Q: The target is an ABM domain-containing protein from Vibrionaceae, possibly just one domain of it, and the binder is a 93-residue minibinder.

Target sequence: MLSVVAFITPKSEFYAECKQKAEGILTATRGEAGCLRFELYENKAKDQLILVENWVDQAALDEHYSQPYITPIFEFYKTALTQEPQIHKMINVEG

Starting binder: NNVDESNLSMKEKIRLFVEKEGDGVLSELLQEVERKDLSEKILTDFYGKAQGLIKAKRKLKKAKKKGASKKEIKRLERMIEYAEEYLRNLVNQ

Folding the sequences together gives this model.
């Protein structure tokens, strides 16, 4: 099992569109057999988007990144974010 | 003409998909999907995961025919088990 948290920090003028694009992939992503959790959050200031994810393994996450509905979002994010997405693979300290 | 699948309720879409695919686990869960008053969000997630389950089962069948490694076969079997559990949990919300 692979646990991931991703931080997406849009430029202010692109926040709404970044959020809408992330919302647009929720159903398709959750339908992937290797997806165990995929939840989108925003912070209270509404200037950062946060994805909390669980995947069966690295191969399942790689398959997700290869999906045709994901590629355009990463292309858009190259110009719409203040920095690259901050993606953290995590290990539960209790195992 | 909007009388095709675009006019069907989510429960009707799920029923048609499950009947077309004939999967034993999905057929069992369909009874609960039709009996219970599940939210549109749950039904939408069920439909998507059911499609993902069938894709994973097709991958497993192809992998076995190609003589894939035991490691790859076990990986696909584990994905199928997780997808089936996910579907059971949606129905039991």
């Amino acid at each position: 099992m692979l646990s991931v948290v991703a931080f997406i920090t849009p430029k202010s003028e692109f926040y709404a569109e970044c959020k809408q694009k992330a919302e647009g992939i929720l159903t398709a992503t959750r339908g992937e057999a290797g997806c165990l959790r995929f939840e989108l959050y925003e912070n209270k200031a509404k200037d950062q988007l946060i994805l909390v994810e669980n995947w069966v393994d690295q191969a399942a996450l790689d398959e997700h990144y290869s999906q045709p509905y994901i590629t355009p979002i990463f292309e858009f994010y190259k110009t719409a974010l203040t920095q690259e997405p901050q993606i953290h693979k995590m290990i539960n300290v209790e195992g | 003409n909007n009388v095709d699948e675009s006019n069907l309720s989510m429960k009707e879409k799920i029923r048609l998909f499950v009947e077309k695919e004939g999967d034993g686990v999905l057929s069992e869960l369909l009874q609960e999907v039709e009996r219970k008053d599940l939210s549109e969000k749950i039904l939408t997630d069920f439909y998507g995961k059911a499609q993902g389950l069938i894709k994973a089962k097709r991958k497993l069948k192809k992998a076995k025919k190609k003589g894939a490694s035991k490691k790859e076969i076990k990986r696909l079997e584990r994905m199928i088990e997780y997808a089936e559990e996910y579907l059971r949990n949606l129905v039991n919300q």

Where on the target does the binder sit?

A: The site includes helical residues Thr27, Arg30, Gly31, Ala59, Ala60 and Glu63, strand residue Leu36, and loop residues Glu32 to Cys35, Val56 and Asp57. The binder faces it with helices 3 and 4. All structures and outcomes here are computed, with each substitution judged by its predicted interface and not by measurement.

Q: Taking the starting binder as the baseline, what does A56I do?

A: It gives a large predicted loss. Binder Ala56, in helix 3, only grazes target Ala33, and with isoleucine there the complex cannot be modelled reliably. The branched side chain probably needs more room than this position offers.

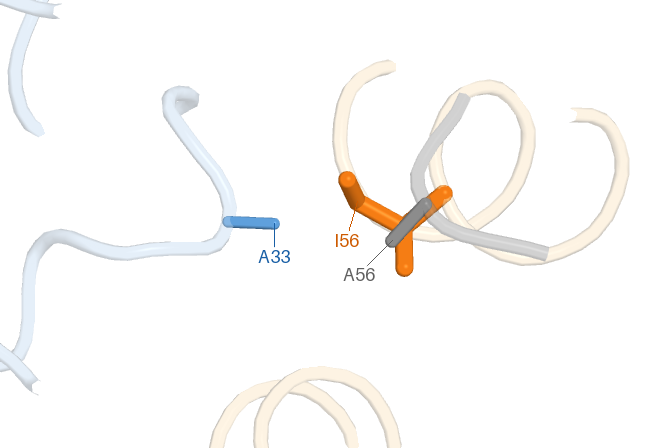
The A56I substitution beside target Ala33, with the old side chain gray, the new one orange and target residues blue. Only one of the repeated predictions is pictured each time, with dashes for its possible hydrogen bonds; some don't hold up in repeat predictions, and the text doesn't count them.

Q: What about K62A, in the same helix?

A: It is predicted to be neutral. Neither the binder's Lys62 nor the alanine makes a lasting contact with the target, which likely explains why the long, charged side chain is dispensable. The baseline is unchanged.

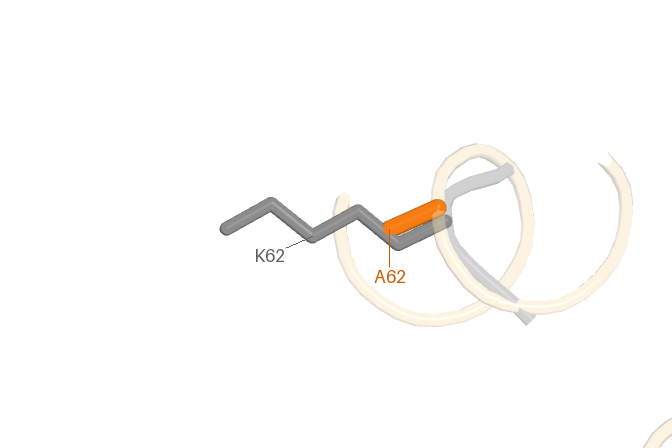
The K62A substitution, with no target residue near enough to draw.

Q: How does Y86D in helix 4 fare?

A: Predicted affinity decreases sharply. Binder Tyr86 lightly brushes target Arg30, Cys35 and Leu36, whereas the aspartate mutant has no dependable placement on the target. A short, charged group seems a poor substitute for a ring beside these partly nonpolar neighbours, even with an arginine nearby.

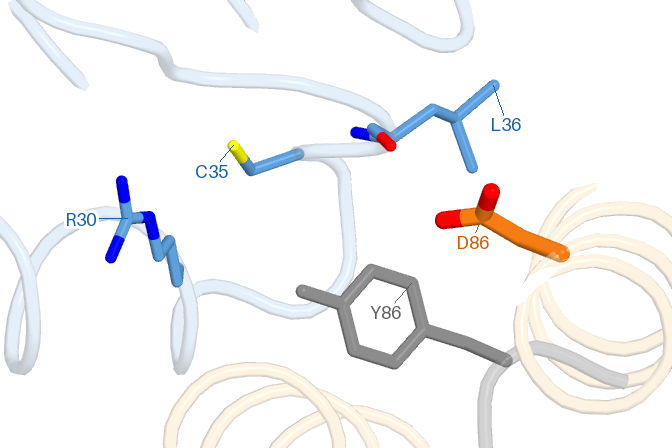
The Y86D substitution with target Arg30, Cys35 and Leu36.

Q: What happens with K59N?

A: Predicted affinity is essentially unchanged, and the baseline stays. In helix 3, binder Lys59 forms a salt bridge with target Glu63, while asparagine has no steady partner. Elsewhere, binder Tyr86 settles against target Leu36. The bridge may contribute little, or the new packing may offset its removal.

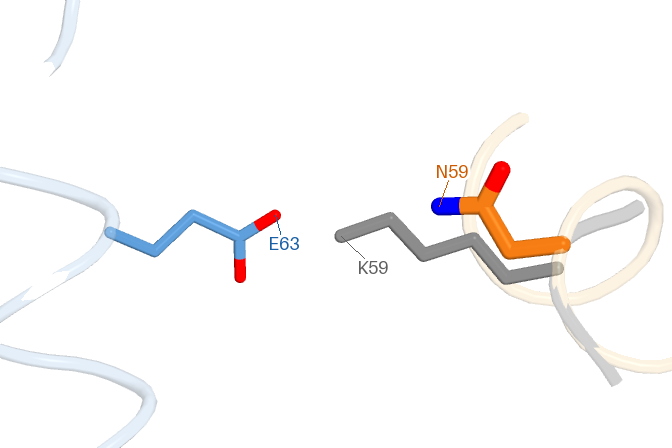
The K59N substitution with target Glu63.

Q: And R75L?

A: This substitution is predicted to be strongly deleterious. Binder Arg75, in helix 4, lies against target Asp57 and forms salt bridges with both Asp57 and Glu63. With leucine, the binder's position becomes uncertain. A nonpolar side chain cannot pair with these carboxylates, which plausibly removes an anchor.

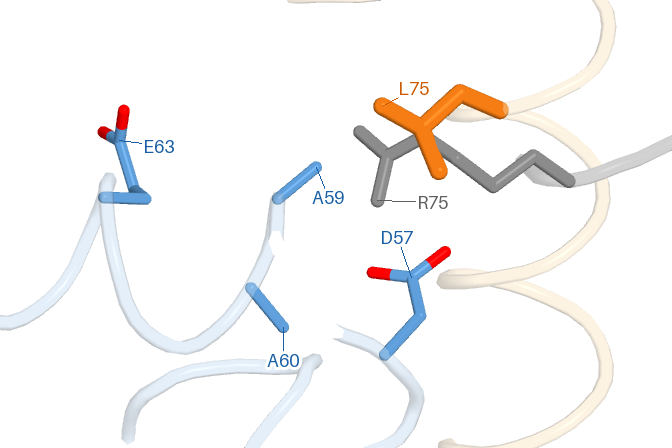
The R75L substitution with target Asp57, Ala59, Ala60 and Glu63.

Q: What is the effect of D45M?

A: The result is a predicted loss. Binder Asp45, in helix 3, makes only faint contact with target Arg30, and methionine does the same. Binder Arg75 picks up packing against target Ala59, yet the mutant still falls behind. The contacts leave this unexplained, though giving up a negative charge near an arginine may matter.

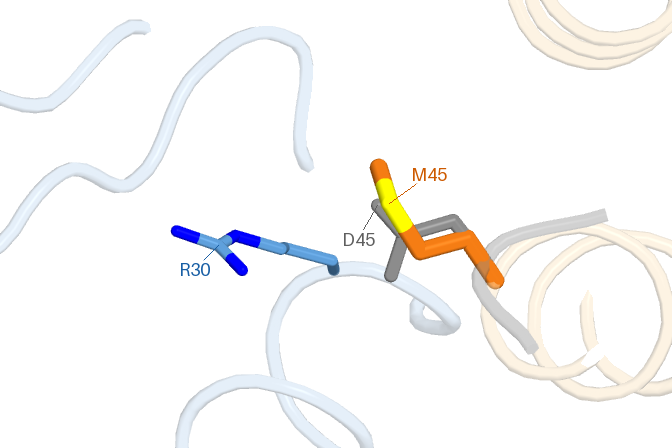
The D45M substitution with target Arg30.

Q: What does Y86F do?

A: Predicted affinity decreases. Phenylalanine rests against target Leu36, where the binder's tyrosine only skims Arg30, Cys35 and Leu36. Binder Asp45 gains a salt bridge with target Arg30, but binder Met79 loses its packing against target Val56. The loss is smaller than with aspartate, suggesting that the ring does part of the work and the hydroxyl also helps.

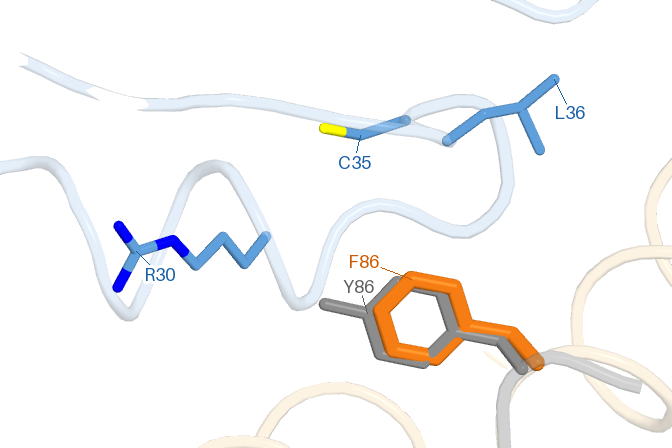
The Y86F substitution with target Arg30, Cys35 and Leu36.

Q: How does K49I turn out?

A: It brings a large predicted loss. From helix 3, binder Lys49 donates hydrogen bonds to the backbone of target Arg30, Glu32 and Cys35. Isoleucine has no side-chain donor, and the mutant yields no trustworthy arrangement of the two proteins. The lysine's amino group probably fixes the binder against the carbonyl oxygens where the target helix runs into a loop.

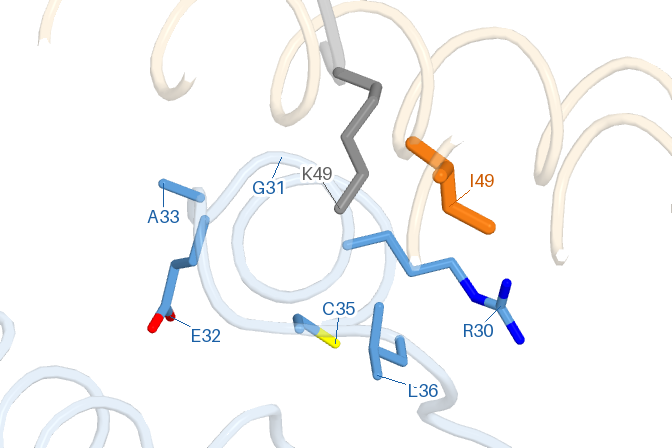
The K49I substitution with target Arg30, Gly31, Glu32, Ala33, Cys35 and Leu36.

Q: What about Y82L?

A: Predicted affinity increases, and this mutant becomes the baseline. At this helix 4 position, the binder's tyrosine and the new leucine both nestle against target Leu36 and Val56. Nearby, binder Met79 trades its contact with target Val56 for one with Gly34. Since position 82 keeps its partners, the likely explanation is fit: a smaller aliphatic side chain may suit this hydrophobic patch and let its neighbours settle.

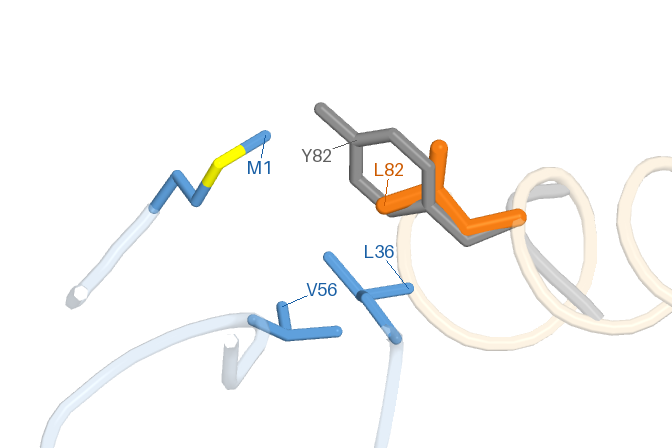
The Y82L substitution with target Met1, Leu36 and Val56.

Q: With Leu82 in place, what does K49E do?

A: It is predicted to be strongly deleterious. Binder Lys49 hydrogen-bonds to the backbone of target Arg30, Glu32 and Cys35, and with glutamate no convincing complex emerges. A carboxylate cannot donate those bonds and should repel the carbonyl oxygens. Together with the isoleucine mutant, this points to a need for a positively charged donor, not merely a polar or bulky residue.

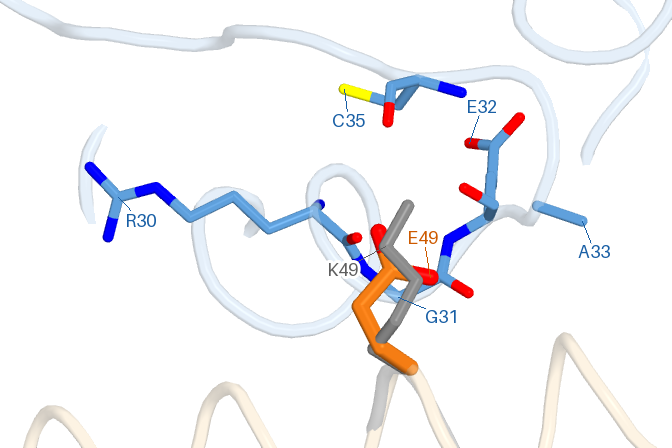
The K49E substitution, laid onto the earlier design's pose, with target Arg30, Gly31, Glu32, Ala33 and Cys35.

Q: And K59Y?

A: The mutant shows a predicted loss. Binder Lys59's salt bridge with target Glu63 disappears, tyrosine finds no stable contact, and binder Arg75 also loses its bridge to Glu63. Asparagine gives up the lysine's bridge at no evident cost, albeit on the earlier baseline, so the trouble may be the bulky ring disturbing its surroundings.

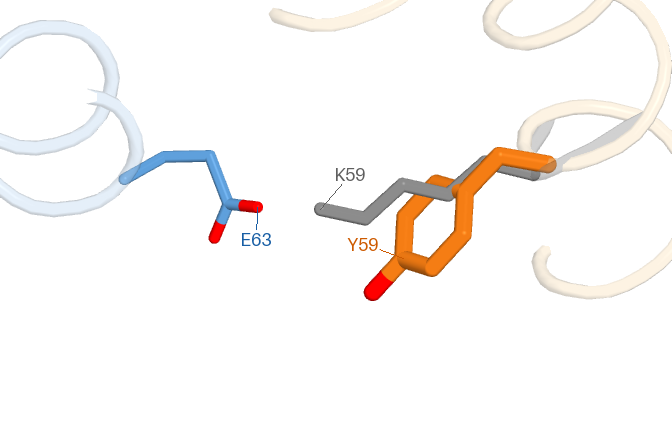
The K59Y substitution with target Glu63.

Q: How does D45E compare?

A: It gives a predicted gain and is carried forward with Leu82. In the baseline it is made from, binder Asp45 forms a salt bridge with target Arg30. Glutamate instead lies against that arginine, and binder Ala83 gains contact with target Ala33. The extra methylene may allow better packing while keeping a negative charge nearby. Methionine's predicted loss suggests that length alone is not enough.

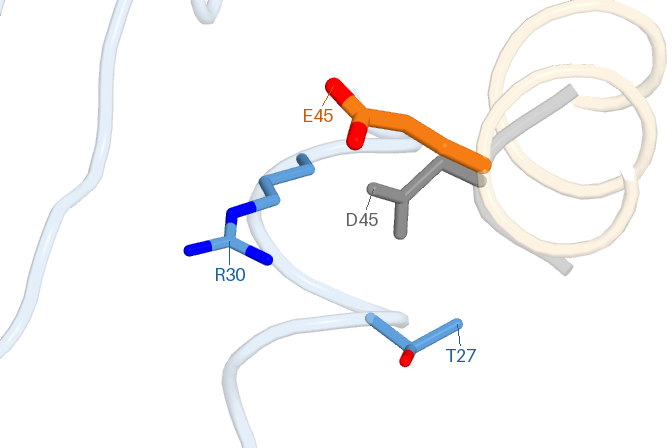
The D45E substitution with target Thr27 and Arg30.

Q: What comes of E85Q?

A: There is no appreciable predicted change, so the baseline keeps its glutamate. Binder Glu85, in helix 4, has no persistent contact with the target, and neither does glutamine. The charge here appears to matter little to the interface.

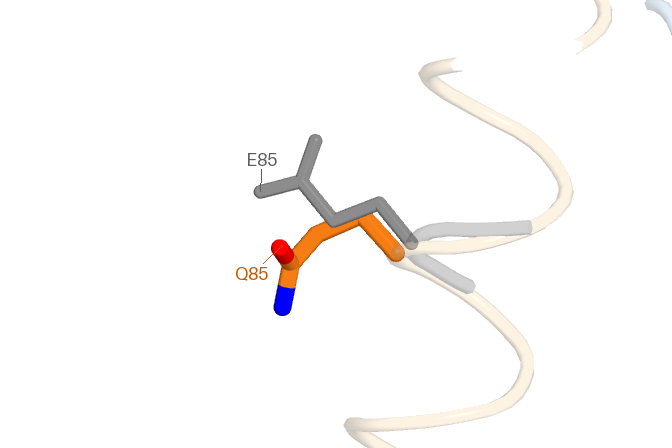
The E85Q substitution, with no target residue within drawing range.

Q: What does G48L do?

A: Predicted affinity decreases. Binder Gly48, in helix 3, just reaches target Gly31. Leucine extends to target Thr27, but binder Ala83 loses its contact with target Ala33. The large side chain may prop the surfaces apart, so that one contact comes at the expense of another.

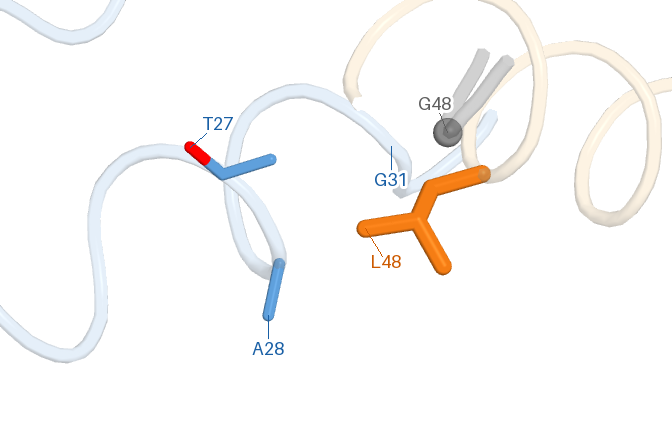
The G48L substitution with target Thr27, Ala28 and Gly31.

Q: And G48A?

A: It is predicted to be beneficial, and Ala48 joins Glu45 and Leu82 in the baseline. Where the binder's glycine merely grazes target Gly31, alanine sits against target Thr27, and the contact between binder Ala83 and target Ala33 survives. A methyl group seems to fill a gap too tight for leucine. Alanine also favors helix formation more than glycine does, which may help.

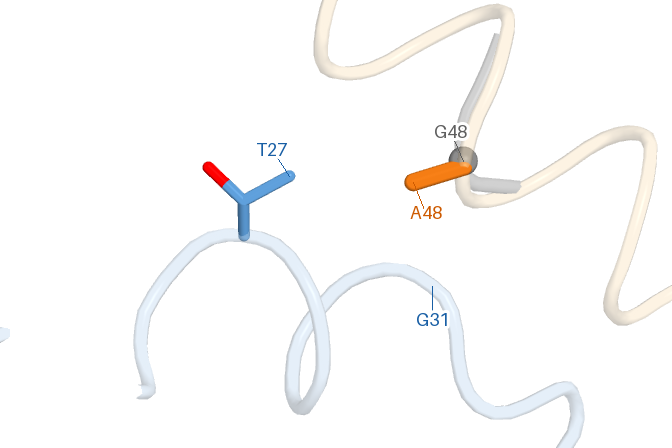
The G48A substitution with target Thr27 and Gly31.

Q: What is the outcome of R75N?

A: It is a predicted loss. Binder Arg75 now lies against target Asp57 and Ala59, with a salt bridge to Asp57. Asparagine keeps only a marginal contact with Asp57. Although polar, it apparently lacks the reach and charge to replace arginine.

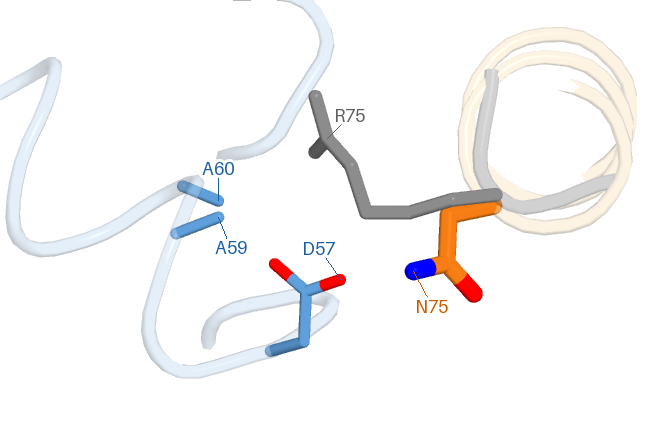
The R75N substitution with target Asp57, Ala59 and Ala60.

Q: How does A56F fare?

A: Predicted affinity falls steeply. Phenylalanine presses against target Ala33, which binder Ala56 hardly reaches, but binder Met79 loses target Gly34 and binder Ala83 loses target Ala33. The ring probably wedges helix 4 away from the target loop. As with isoleucine, added bulk appears not to fit here.

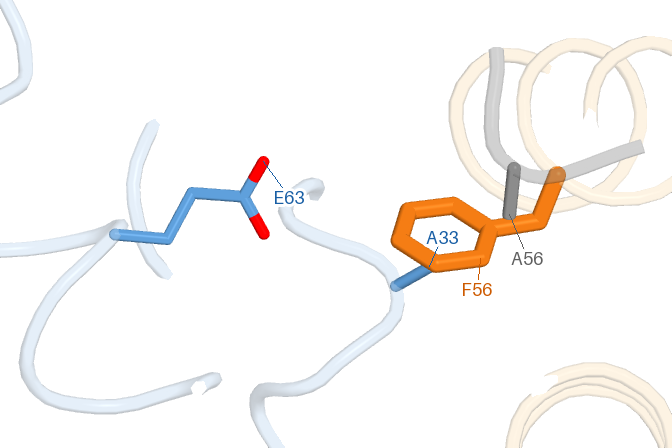
The A56F substitution with target Ala33 and Glu63.

Q: What about R75M?

A: The substitution is predicted to be deleterious. Methionine still rests against target Asp57, but binder Arg75's salt bridge to that residue and its packing against target Ala59 are gone. Leucine, asparagine and methionine differ in size and polarity, yet all are uncharged and all give predicted losses, so the positive charge is probably important.

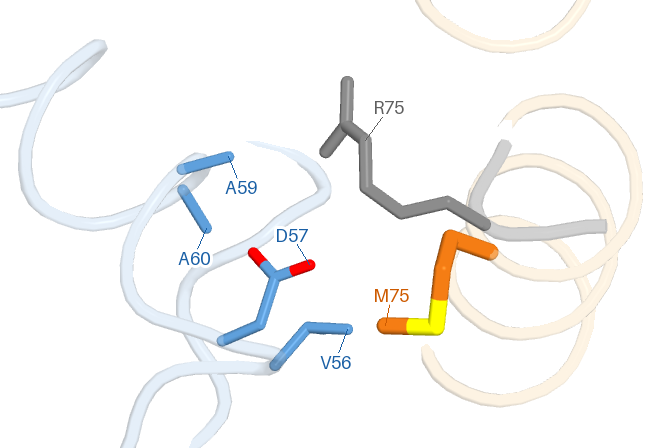
The R75M substitution with target Val56, Asp57, Ala59 and Ala60.

Q: Which design is best overall?

A: It is the one combining D45E, G48A and Y82L. It shows a large predicted gain over the starting binder, and its interface is modelled with confidence.

Final binder: NNVDESNLSMKEKIRLFVEKEGDGVLSELLQEVERKDLSEKILTEFYAKAQGLIKAKRKLKKAKKKGASKKEIKRLERMIELAEEYLRNLVNQ

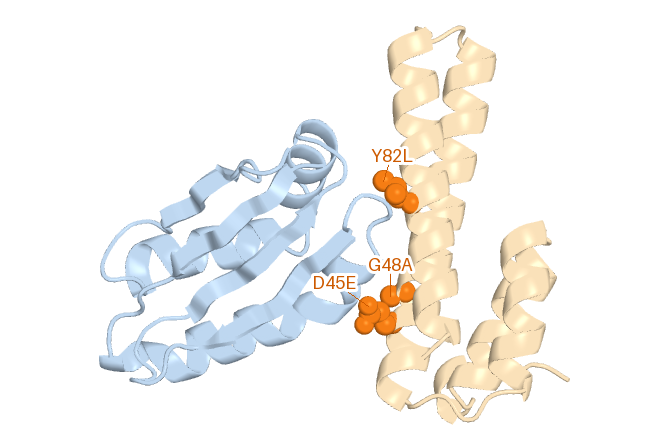
The whole final complex, with the target pale blue, the binder pale orange and the side chains that differ from the start as orange spheres.

Q: What does this target want from a binder?

A: The predictions favor two positively charged anchors on the binder: Lys49, donating hydrogen bonds to the backbone of target Arg30, Glu32 and Cys35, and Arg75, pairing with target Asp57. Every replacement tried at either position lowers predicted affinity.

Around these anchors, they favor closely fitted packing. Binder Leu82 is preferred to tyrosine against target Leu36 and Val56, while Tyr86, beside target Leu36, is preferred to phenylalanine or aspartate. Binder Met79 covers target Ala33, Gly34 and Val56, and binder Ala83 meets Ala33, though neither is tested by substitution. In helix 3, glutamate is favored at binder position 45, against target Arg30, and alanine at position 48, against target Thr27.

Binder positions 62 and 85 tolerate the changes tried, and Lys59 can give way to asparagine. The predictions argue against bulky side chains at binder positions 48, 56 and 59, against trading the acid at position 45 for methionine, and against removing the positive charge at 49 or 75.